# Variants of a nanobody at the R88–Q96 face of a CheR protein

A tryptophan was the most distinctive residue of the site studied here: a broad aromatic side chain on a helix of the target, with a phenylalanine beside it and basic residues close by. The target was the chemotaxis protein CheR from Holophagaceae, possibly only one domain of it. CheR proteins methylate bacterial chemoreceptors. The binder was a nanobody of 115 residues.

Target sequence: MAYTSFFRDTDALNAIGEIVIPAVAHWRSIRVWDAGCATGEEAFTLAIVFASKLRPFPFRNLDILATDYEESSFPQFGEQIRGGRYSRKDVFWVPQEHRDAYFEATADPEVFQVATEIRDRVRYLQHDLLTFVPPETGQGLIVCKNVIMHFQPEDQVRVLEMFHECLVPGGYLAMDGNQELPRALAGRFLQVEPGVPLFRKPGA

Starting binder sequence: QVQLQESGGGLVQAGGSLRLSCAVSGISSIIEIMYWYRQAPGKQRELVAIINKDGESRYADSAKGRFTISRDNTKNTVYLQMDNLKPEDTAVYYCNADFDSRDYWGQGTQVTVSS

Structure prediction before any mutation:
């Protein structure tokens, strides 16, 4: 099982905040696909980053679809994400200003809950990327980190082709640092800045 | 059997520095997240700093700018460099790790900062 935490990979989050969010802030529907969401820390981190950069009305247009294959060996990701409850250790990863703004105390002093306004932006769906059938289309941002490196090279290409088709023109794909796109996708995506694992689908 | 052993504590004057170490034994794999806690007399134990296997770290407000957590994955050891120490930093410092769904603690090392 891949490890995840709140606010992992600060460079990628900063790029999303400075480049993606301004580009989509005026959209009437801001669709985000978090592919490989595990227990939800990444999906909620994305929602928090959007909340910190958007005014309340545009923020309500955000819809994050969090998906994972959810192998049978571990907890129900959907129930974890709907509850949004995390330990003090989990929440310690969150910058203090965001902890104060977007988490609520519970009756248990060692457990914190993601604020309702944040939880309302995130939906969970169990989905297998290796079906090569997208759960939904029209995405403005796809985030897929610590997932496709475990696939065979030909399957990686097919998943990335699916992502390309799922993105609206001008939409973004965020992946792992240092991961380069396969040559089969040359010209399909433009790297936004050198060394930043953020790519844009041309045409907007 | 997994064991955590802290060292490096002691008596130091205010403004001084100490470096704590925590050696992990009884495990062949890299521990994902290592923690430093402290407990002052009459206080609840508090989380001071965390670090993951990739070197990303976070600090309690009371430690920011003065303490640095680091790790050496080849030695399975985590460190806490404590600079500009204050009397309120006086506490027993504990190393902690989660591994294989279990919570492991060291026995602690005393840090005493005199005025």
């Amino acid at each position: 099982m891949a490890y995840t935490s709140f606010f992992r990979d600060t460079d990628a989050l900063n790029a999303i905040g400075e480049i993606v969010i301004p580009a989509v802030a005026h959209w009437r529907s801001i669709r985000v696909w978090d592919a490989g969401c595990a227990t939800g820390e990444e999906a909620f981190t994305l929602a928090i980053v959007f909340a910190s950069k958007l005014r309340p009305f545009p923020f309500r247009n955000l819809d994050i679809l969090a998906t994972d294959y959810e192998e049978s060996s571990f907890p129900q990701f959907g129930e974890q994400i709907r509850g949004g409850r995390y330990s003090r250790k989990d929440v310690f990863w969150v910058p203090q200003e965001h902890r104060d703004a977007y988490f609520e105390a519970t009756a248990d002093p060692e457990v914190f809950q993601v604020a309702t306004e944040i939880r309302d932006r995130v939906r969970y769906l169990q989905h297998d990327l290796l079906t090569f059938v997208p759960p939904e289309t029209g995405q403005g941002l796809i985030v897929c980190k610590n997932v496709i490196m475990h696939f065979q090279p030909e399957d990686q290409v097919r998943v990335l082709e699916m992502f390309h088709e799922c993105l609206v023109p001008g939409g973004y794909l965020a992946m792992d640092g240092n991961q380069e796109l396969p040559r089969a996708l040359a010209g399909r995506f433009l790297q936004v800045e050198p060394g930043v694992p953020l790519f844009r689908k041309p045409g907007a | 059997q997994v064991q955590l052993q802290e060292s490096g504590g002691g008596l130091v004057q205010a403004g001084g520095s100490l470096r704590l170490s925590c050696a992990v034994s009884g495990i062949s794999s890299i521990i994902e997240i290592m923690y430093w806690y402290r407990q002052a007399p009459g206080k609840q134990r508090e989380l001071v700093a965390i670090i993951n296997k990739d070197g990303e770290s976070r600090y309690a407000d009371s430690a920011k700018g003065r303490f640095t957590i680091s790790r050496d994955n080849t030695k399975n050891t985590v460190y806490l460099q404590m600079d500009n120490l204050k009397p309120e930093d006086t506490a027993v410092y504990y190393c902690n790790a989660d591994f294989d769904s279990r919570d492991y603690w060291g026995q602690g090392t005393q840090v005493t900062v005199s005025s």

Both chains were numbered sequentially from their first residue, so binder positions do not follow an antibody numbering scheme. All structures and outcomes were computed, not measured: each change in binding reflects how a structure prediction model rated that variant's interface.

The tryptophan was target W93. In the starting model, binder I33, I50, N52 and R58 packed against it, and I50, L47, R58 and A60 covered target F92. Target K89 met the CDR3 acids D98 and D103, along with N96, Y35 and Y37. Target R8, on a loop, formed a salt bridge with binder D54. This starting design was the first incumbent.

## 1. Variant R58H

The first replacement exchanged a CDR2 arginine for histidine. R58 packed on target F92 and W93, and its side chain hydrogen-bonded to the backbone of F7 and W93. The outcome for binding was a predicted decline, and the incumbent was retained. H58 kept the packing on both aromatics and the bond to the W93 backbone, but lost the one to F7. The shorter histidine probably could not serve both backbone sites at once.

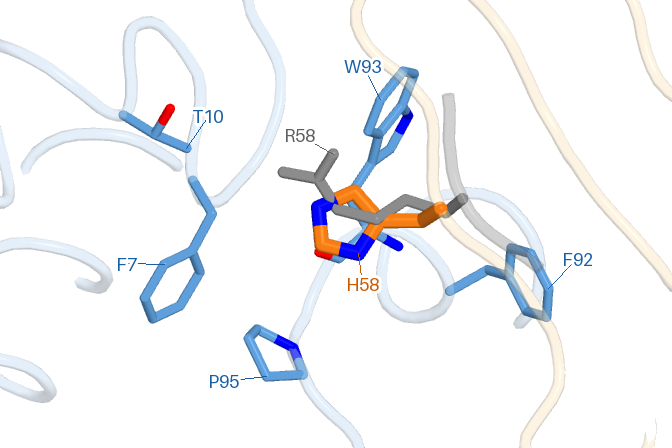
Close-up of R58H, with the old side chain in gray, the new one in orange and target residues, including F7, F92 and W93, in blue. Only one of the repeated predictions is pictured each time, with dashes for its possible hydrogen bonds; only those that persist from model to model count as bonds in the text.

## 2. Variant I33A

I33, in CDR1, packed on target Y3 and W93. This replacement cut it back to alanine. Of the two, the incumbent and the I33A variant, neither was predicted to be the better binder, and the incumbent stayed in place. A33 still touched Y3 but no longer W93, while E56 gained a hydrogen bond to the backbone of target T10. That new bond may have offset the lost hydrophobic contact.

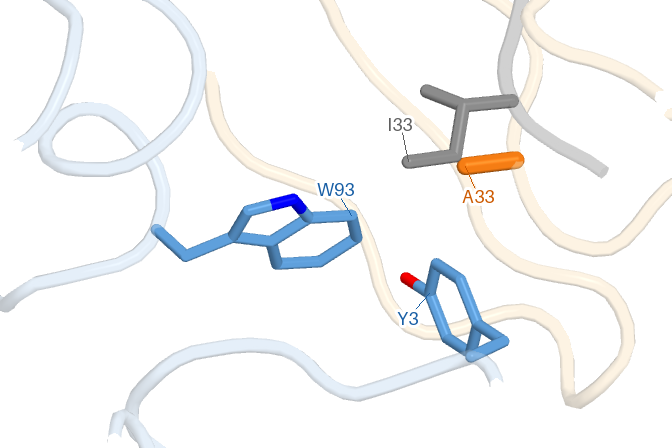
Close-up of I33A with target residues Y3 and W93.

## 3. Variant E56I

The replacement at CDR2 position 56 put isoleucine where a glutamate had hydrogen-bonded, through its side chain, to the backbone of target D9. E56I was expected to weaken the complex with the target, so the incumbent was kept. I56 made only marginal contact with R8 and W93, and the neighbouring salt bridge between binder D54 and target R8 disappeared from the model. An uncharged, greasy side chain was probably a poor partner for the charged and polar groups around R8.

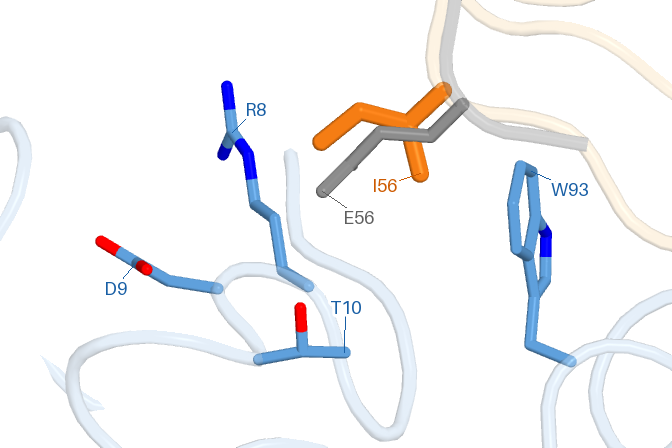
Close-up of E56I with target residues R8, D9, T10 and W93.

## 4. Variant N96L + D98S

Two CDR3 residues were replaced together. N96 hydrogen-bonded to target K89, and D98 formed a salt bridge with the same lysine. The double variant was annotated as probably a much worse binder, and the incumbent was unchanged. The model did not place the altered loop reliably enough for its new contacts to be described. Both replacements removed polar partners of K89, and D98S also removed a negative charge, which plausibly mattered; the pair does not show how the loss divided between them.

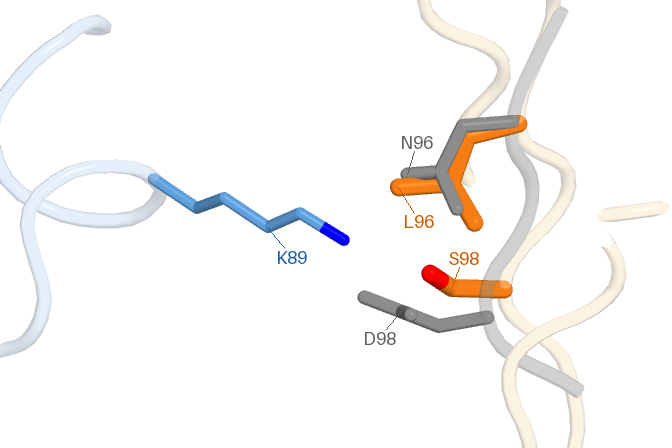
Close-up of N96L and D98S, laid onto the earlier design's pose, with target residue K89.

## 5. Variant N52A

N52, in CDR2, packed on target W93, and this replacement trimmed it to alanine. Upon N52A, the complex with the target was predicted to form more readily, and the variant became the new incumbent. A52 still packed on W93. Nearby, E56 now packed on target R8 and formed a salt bridge with it. A small nonpolar residue probably suited the tryptophan face better than a polar amide did, and the added charge pairing at R8 was consistent with the gain.

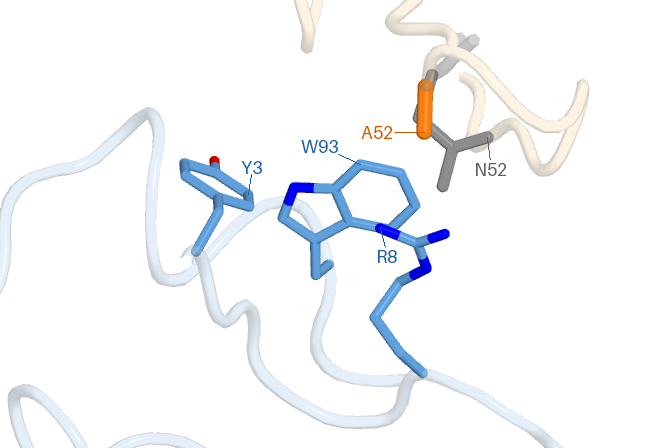
Close-up of N52A with target residues Y3, R8 and W93.

## 6. Variant D98G + D103P

This variant, built on the N52A design, replaced both CDR3 aspartates that formed salt bridges with target K89. When the two replacements were introduced into the incumbent, predicted binding to the target was greatly weakened, and the incumbent was retained. The new loop could not be positioned with confidence, so no contacts can be assigned to G98 or P103. Losing both negative charges facing a lysine was a likely cause, though glycine and proline may also have altered the loop's shape.

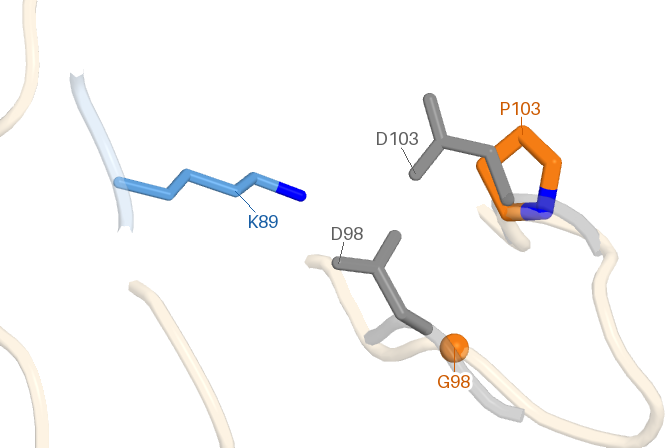
Close-up of D98G and D103P, laid onto the earlier design's pose, with target residue K89.

## 7. Variant F99Y

F99 sat in CDR3 between the charged positions but made no lasting contact with the target. The replacement added a hydroxyl group to its ring. The predicted outcome for binding was no change, and the incumbent stayed as it was. Y99 made no lasting contact either, which fits a position that did not take part directly in the interface.

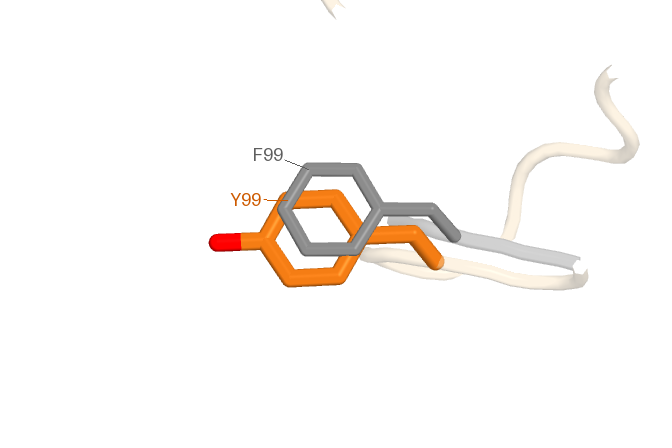
Close-up of F99Y, with no target residue near enough to be drawn.

## 8. Variant Y59Q

Y59, near the end of CDR2, only grazed target F92. The replacement exchanged its aromatic ring for a polar amide. Of the two, the incumbent and the Y59Q variant, neither was predicted to bind better, and the incumbent was not replaced. Q59 touched F92 just as lightly, while binder D61 came to pack on target Q96. With so little contact at stake, the side chain at 59 probably carried little of the interface.

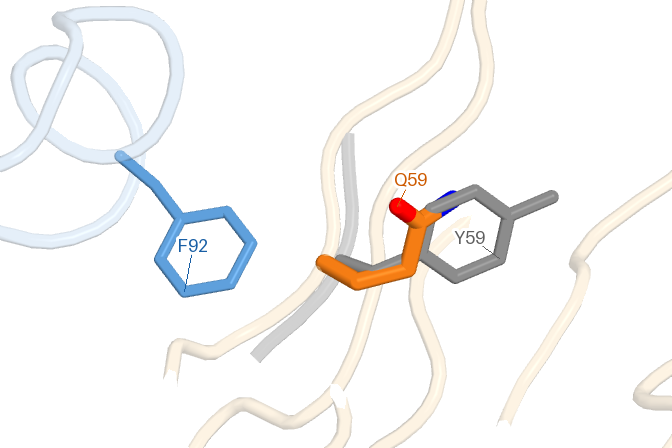
Close-up of Y59Q with target residue F92.

## 9. Variant E56D + Y59M

Two CDR2 replacements were combined. E56 packed on target R8 and W93 and formed a salt bridge with R8, but its negative charge also lay close to that of target D9. Y59 made only its slight contact with F92. Together, the replacements were expected to strengthen the complex with the target, and the double variant became the new incumbent. D56 kept the packing and the salt bridge, and the model no longer showed the close approach to D9. M59 still only grazed F92, and D61 packed on Q96. The shorter acid may have kept the attraction to R8 with less repulsion from D9, but neither replacement was tested alone, so the credit remains shared.

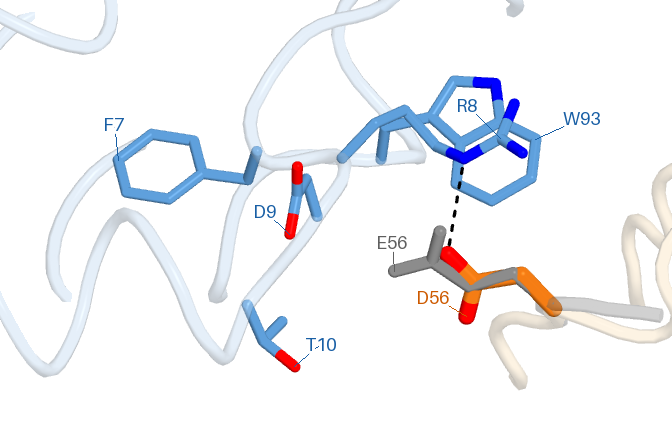
Close-up of E56D with target residues F7, R8, D9, T10 and W93.

## 10. Variant S57L

S57, in CDR2, lay at the margin of target W93 and scarcely contacted it. The replacement introduced a larger, hydrophobic leucine. The variant was annotated as probably a worse binder, and the incumbent was kept. L57 contacted W93 no better than serine had, although I33 gained packing on target Y3. The listed contacts do not explain the decline.

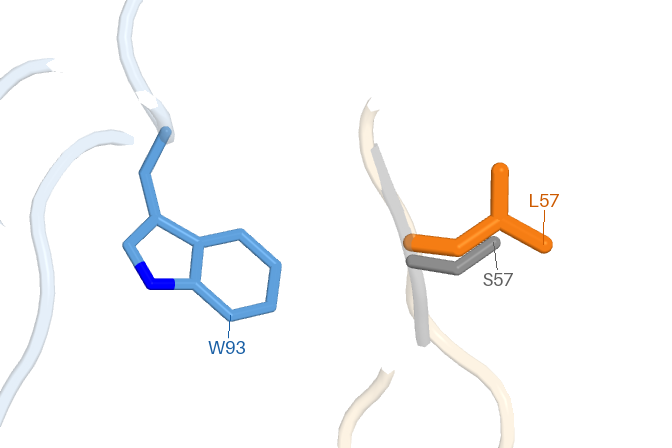
Close-up of S57L with target residue W93.

## 11. Variant D103A

Here one CDR3 aspartate was replaced on its own. D103 formed a salt bridge with target K89. Upon D103A, the complex was predicted to form less readily, and the incumbent was retained. A103 had no lasting contact with the target. Since alanine carries no charge, the lost attraction to K89 was the likely reason.

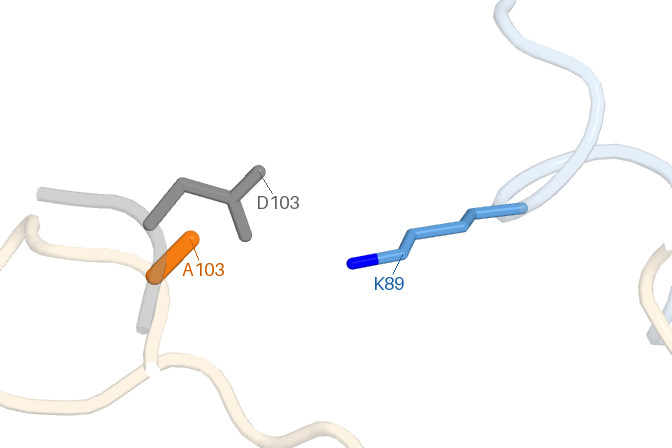
Close-up of D103A with target residue K89.

## 12. Variant D98Y

The other CDR3 aspartate, D98, also formed a salt bridge with target K89, and this replacement put tyrosine in its place. When D98Y was introduced into the incumbent, predicted binding was greatly weakened, and the incumbent did not change. The position of Y98 was too uncertain in the model for contacts to be read. An aromatic ring, though able to pack on a lysine, probably could not make up for the missing negative charge.

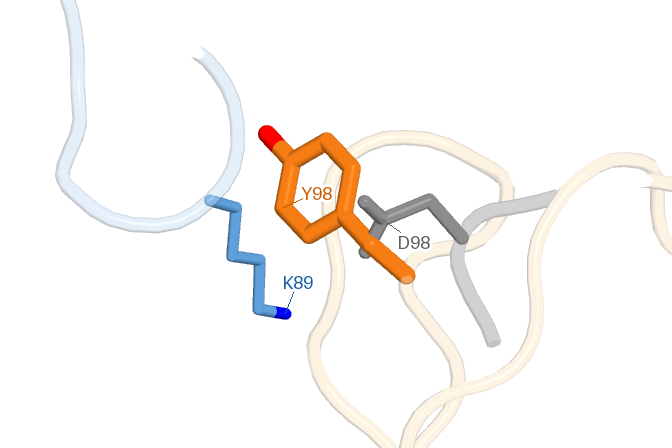
Close-up of D98Y with target residue K89.

## 13. Variant A52S

A52 packed on target W93. The replacement added a single hydroxyl group. The outcome for binding was a predicted decline, and the incumbent stayed. S52 made only slight contact with W93, and D56 lost both its packing on target R8 and its salt bridge there, while I33 gained contact with Y3. As with the earlier asparagine, a polar side chain probably suited the tryptophan less well than alanine did.

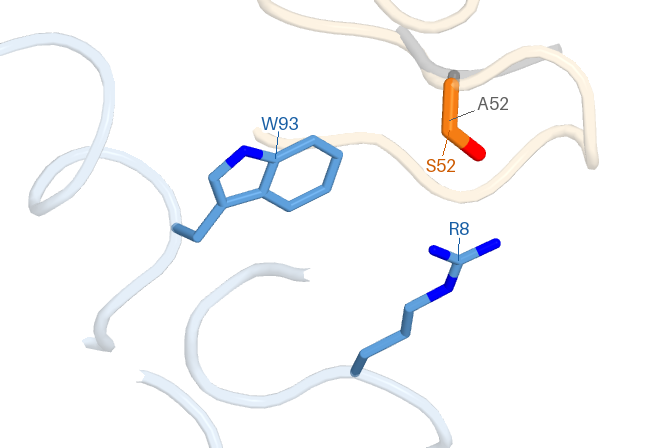
Close-up of A52S with target residues R8 and W93.

## 14. Variant I50T

I50, in CDR2, packed on both target F92 and W93. The replacement made this side chain smaller and partly polar. Of the two, the incumbent and the I50T variant, the incumbent was predicted to be much the better binder, and it was kept. T50 held on to W93 but lost F92, and the contact between D61 and Q96 vanished too. The loss of hydrophobic surface between two aromatic residues was the probable cause.

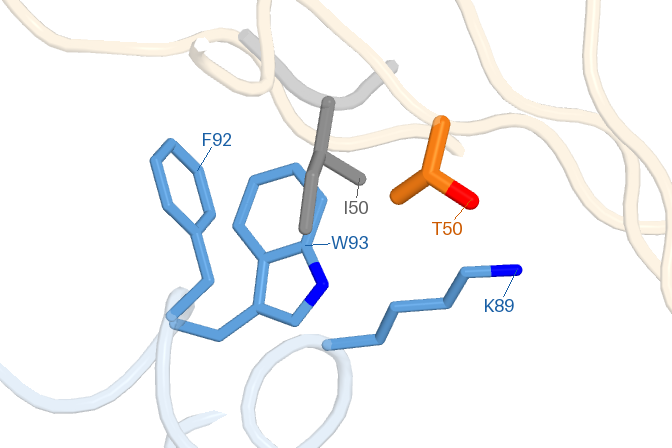
Close-up of I50T with target residues K89, F92 and W93.

## 15. Variant I33S + D56N

This variant paired a CDR1 replacement with one in CDR2. I33 packed on target W93; D56 packed on R8 and W93 and formed a salt bridge with R8. The combination was expected to weaken the complex, and the incumbent was retained. S33 made slight contact with Y3 only, and N56 kept W93 but lost R8. R58 also gave up its hydrogen bond to the F7 backbone while gaining contact with P95. Asparagine has no charge to offer R8, a plausible contributor, but the two effects cannot be separated.

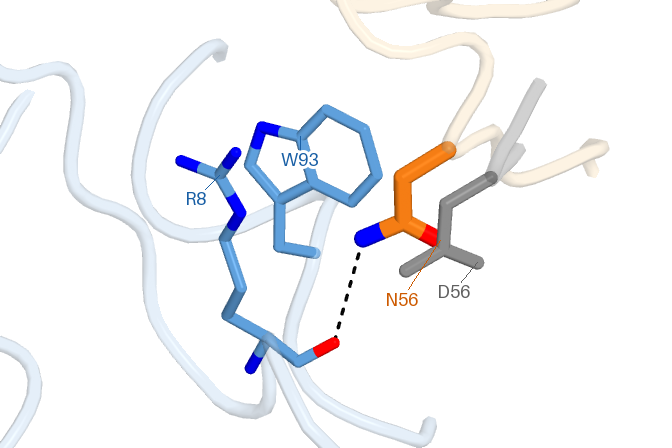
Close-up of D56N with target residues R8 and W93.

## The overall best design

The best design overall was the variant from trial 9, which carried N52A, E56D and Y59M. It was predicted to bind far better than the starting design, although its modelled interface was only moderately confident.

Final binder sequence: QVQLQESGGGLVQAGGSLRLSCAVSGISSIIEIMYWYRQAPGKQRELVAIIAKDGDSRMADSAKGRFTISRDNTKNTVYLQMDNLKPEDTAVYYCNADFDSRDYWGQGTQVTVSS

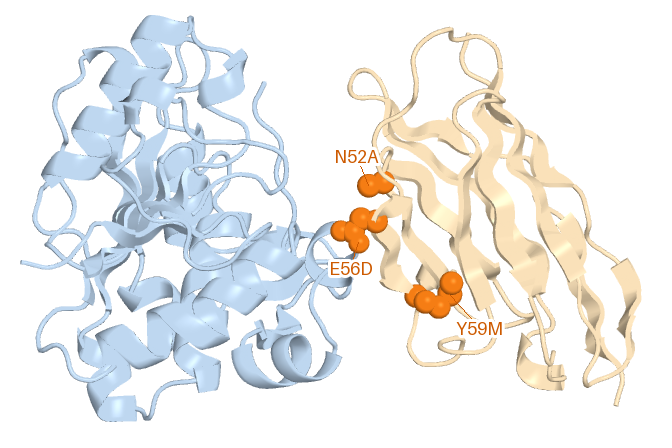
The whole final complex, with the target in pale blue, the binder in pale orange and the side chains that differ from the start shown as orange spheres.

## What this target wants from a binder

The predictions favored a binder that met three features of the target at once: the F92 and W93 pair, the lysine K89 and the arginine R8.

Against the aromatics, position 50 needed a hydrophobic side chain large enough to reach both rings, as isoleucine did. Position 52 favored small, nonpolar alanine over asparagine or serine. Position 58 favored arginine, which combined packing with hydrogen bonds to the target backbone; histidine kept only part of this.

Against K89, the predictions favored aspartate at both 98 and 103. Each lost ground when replaced alone, most heavily at 98. N96 also touched K89, but it was tested only together with D98, so its own weight is unknown.

Near R8, position 56 favored an acid. Isoleucine was predicted to be worse, and asparagine fared badly alongside I33S. Aspartate may be preferable to glutamate, but it was tested only together with Y59M.

Positions 33, 59 and 99 appeared more tolerant: I33A, Y59Q and F99Y were each predicted to be neutral, though serine at 33 remains unresolved. Leucine at 57 was best avoided, for reasons the contacts do not reveal. Above all, the predictions advised against removing the acids that face K89 and against placing polar side chains at positions 50 and 52, beneath the aromatic pair.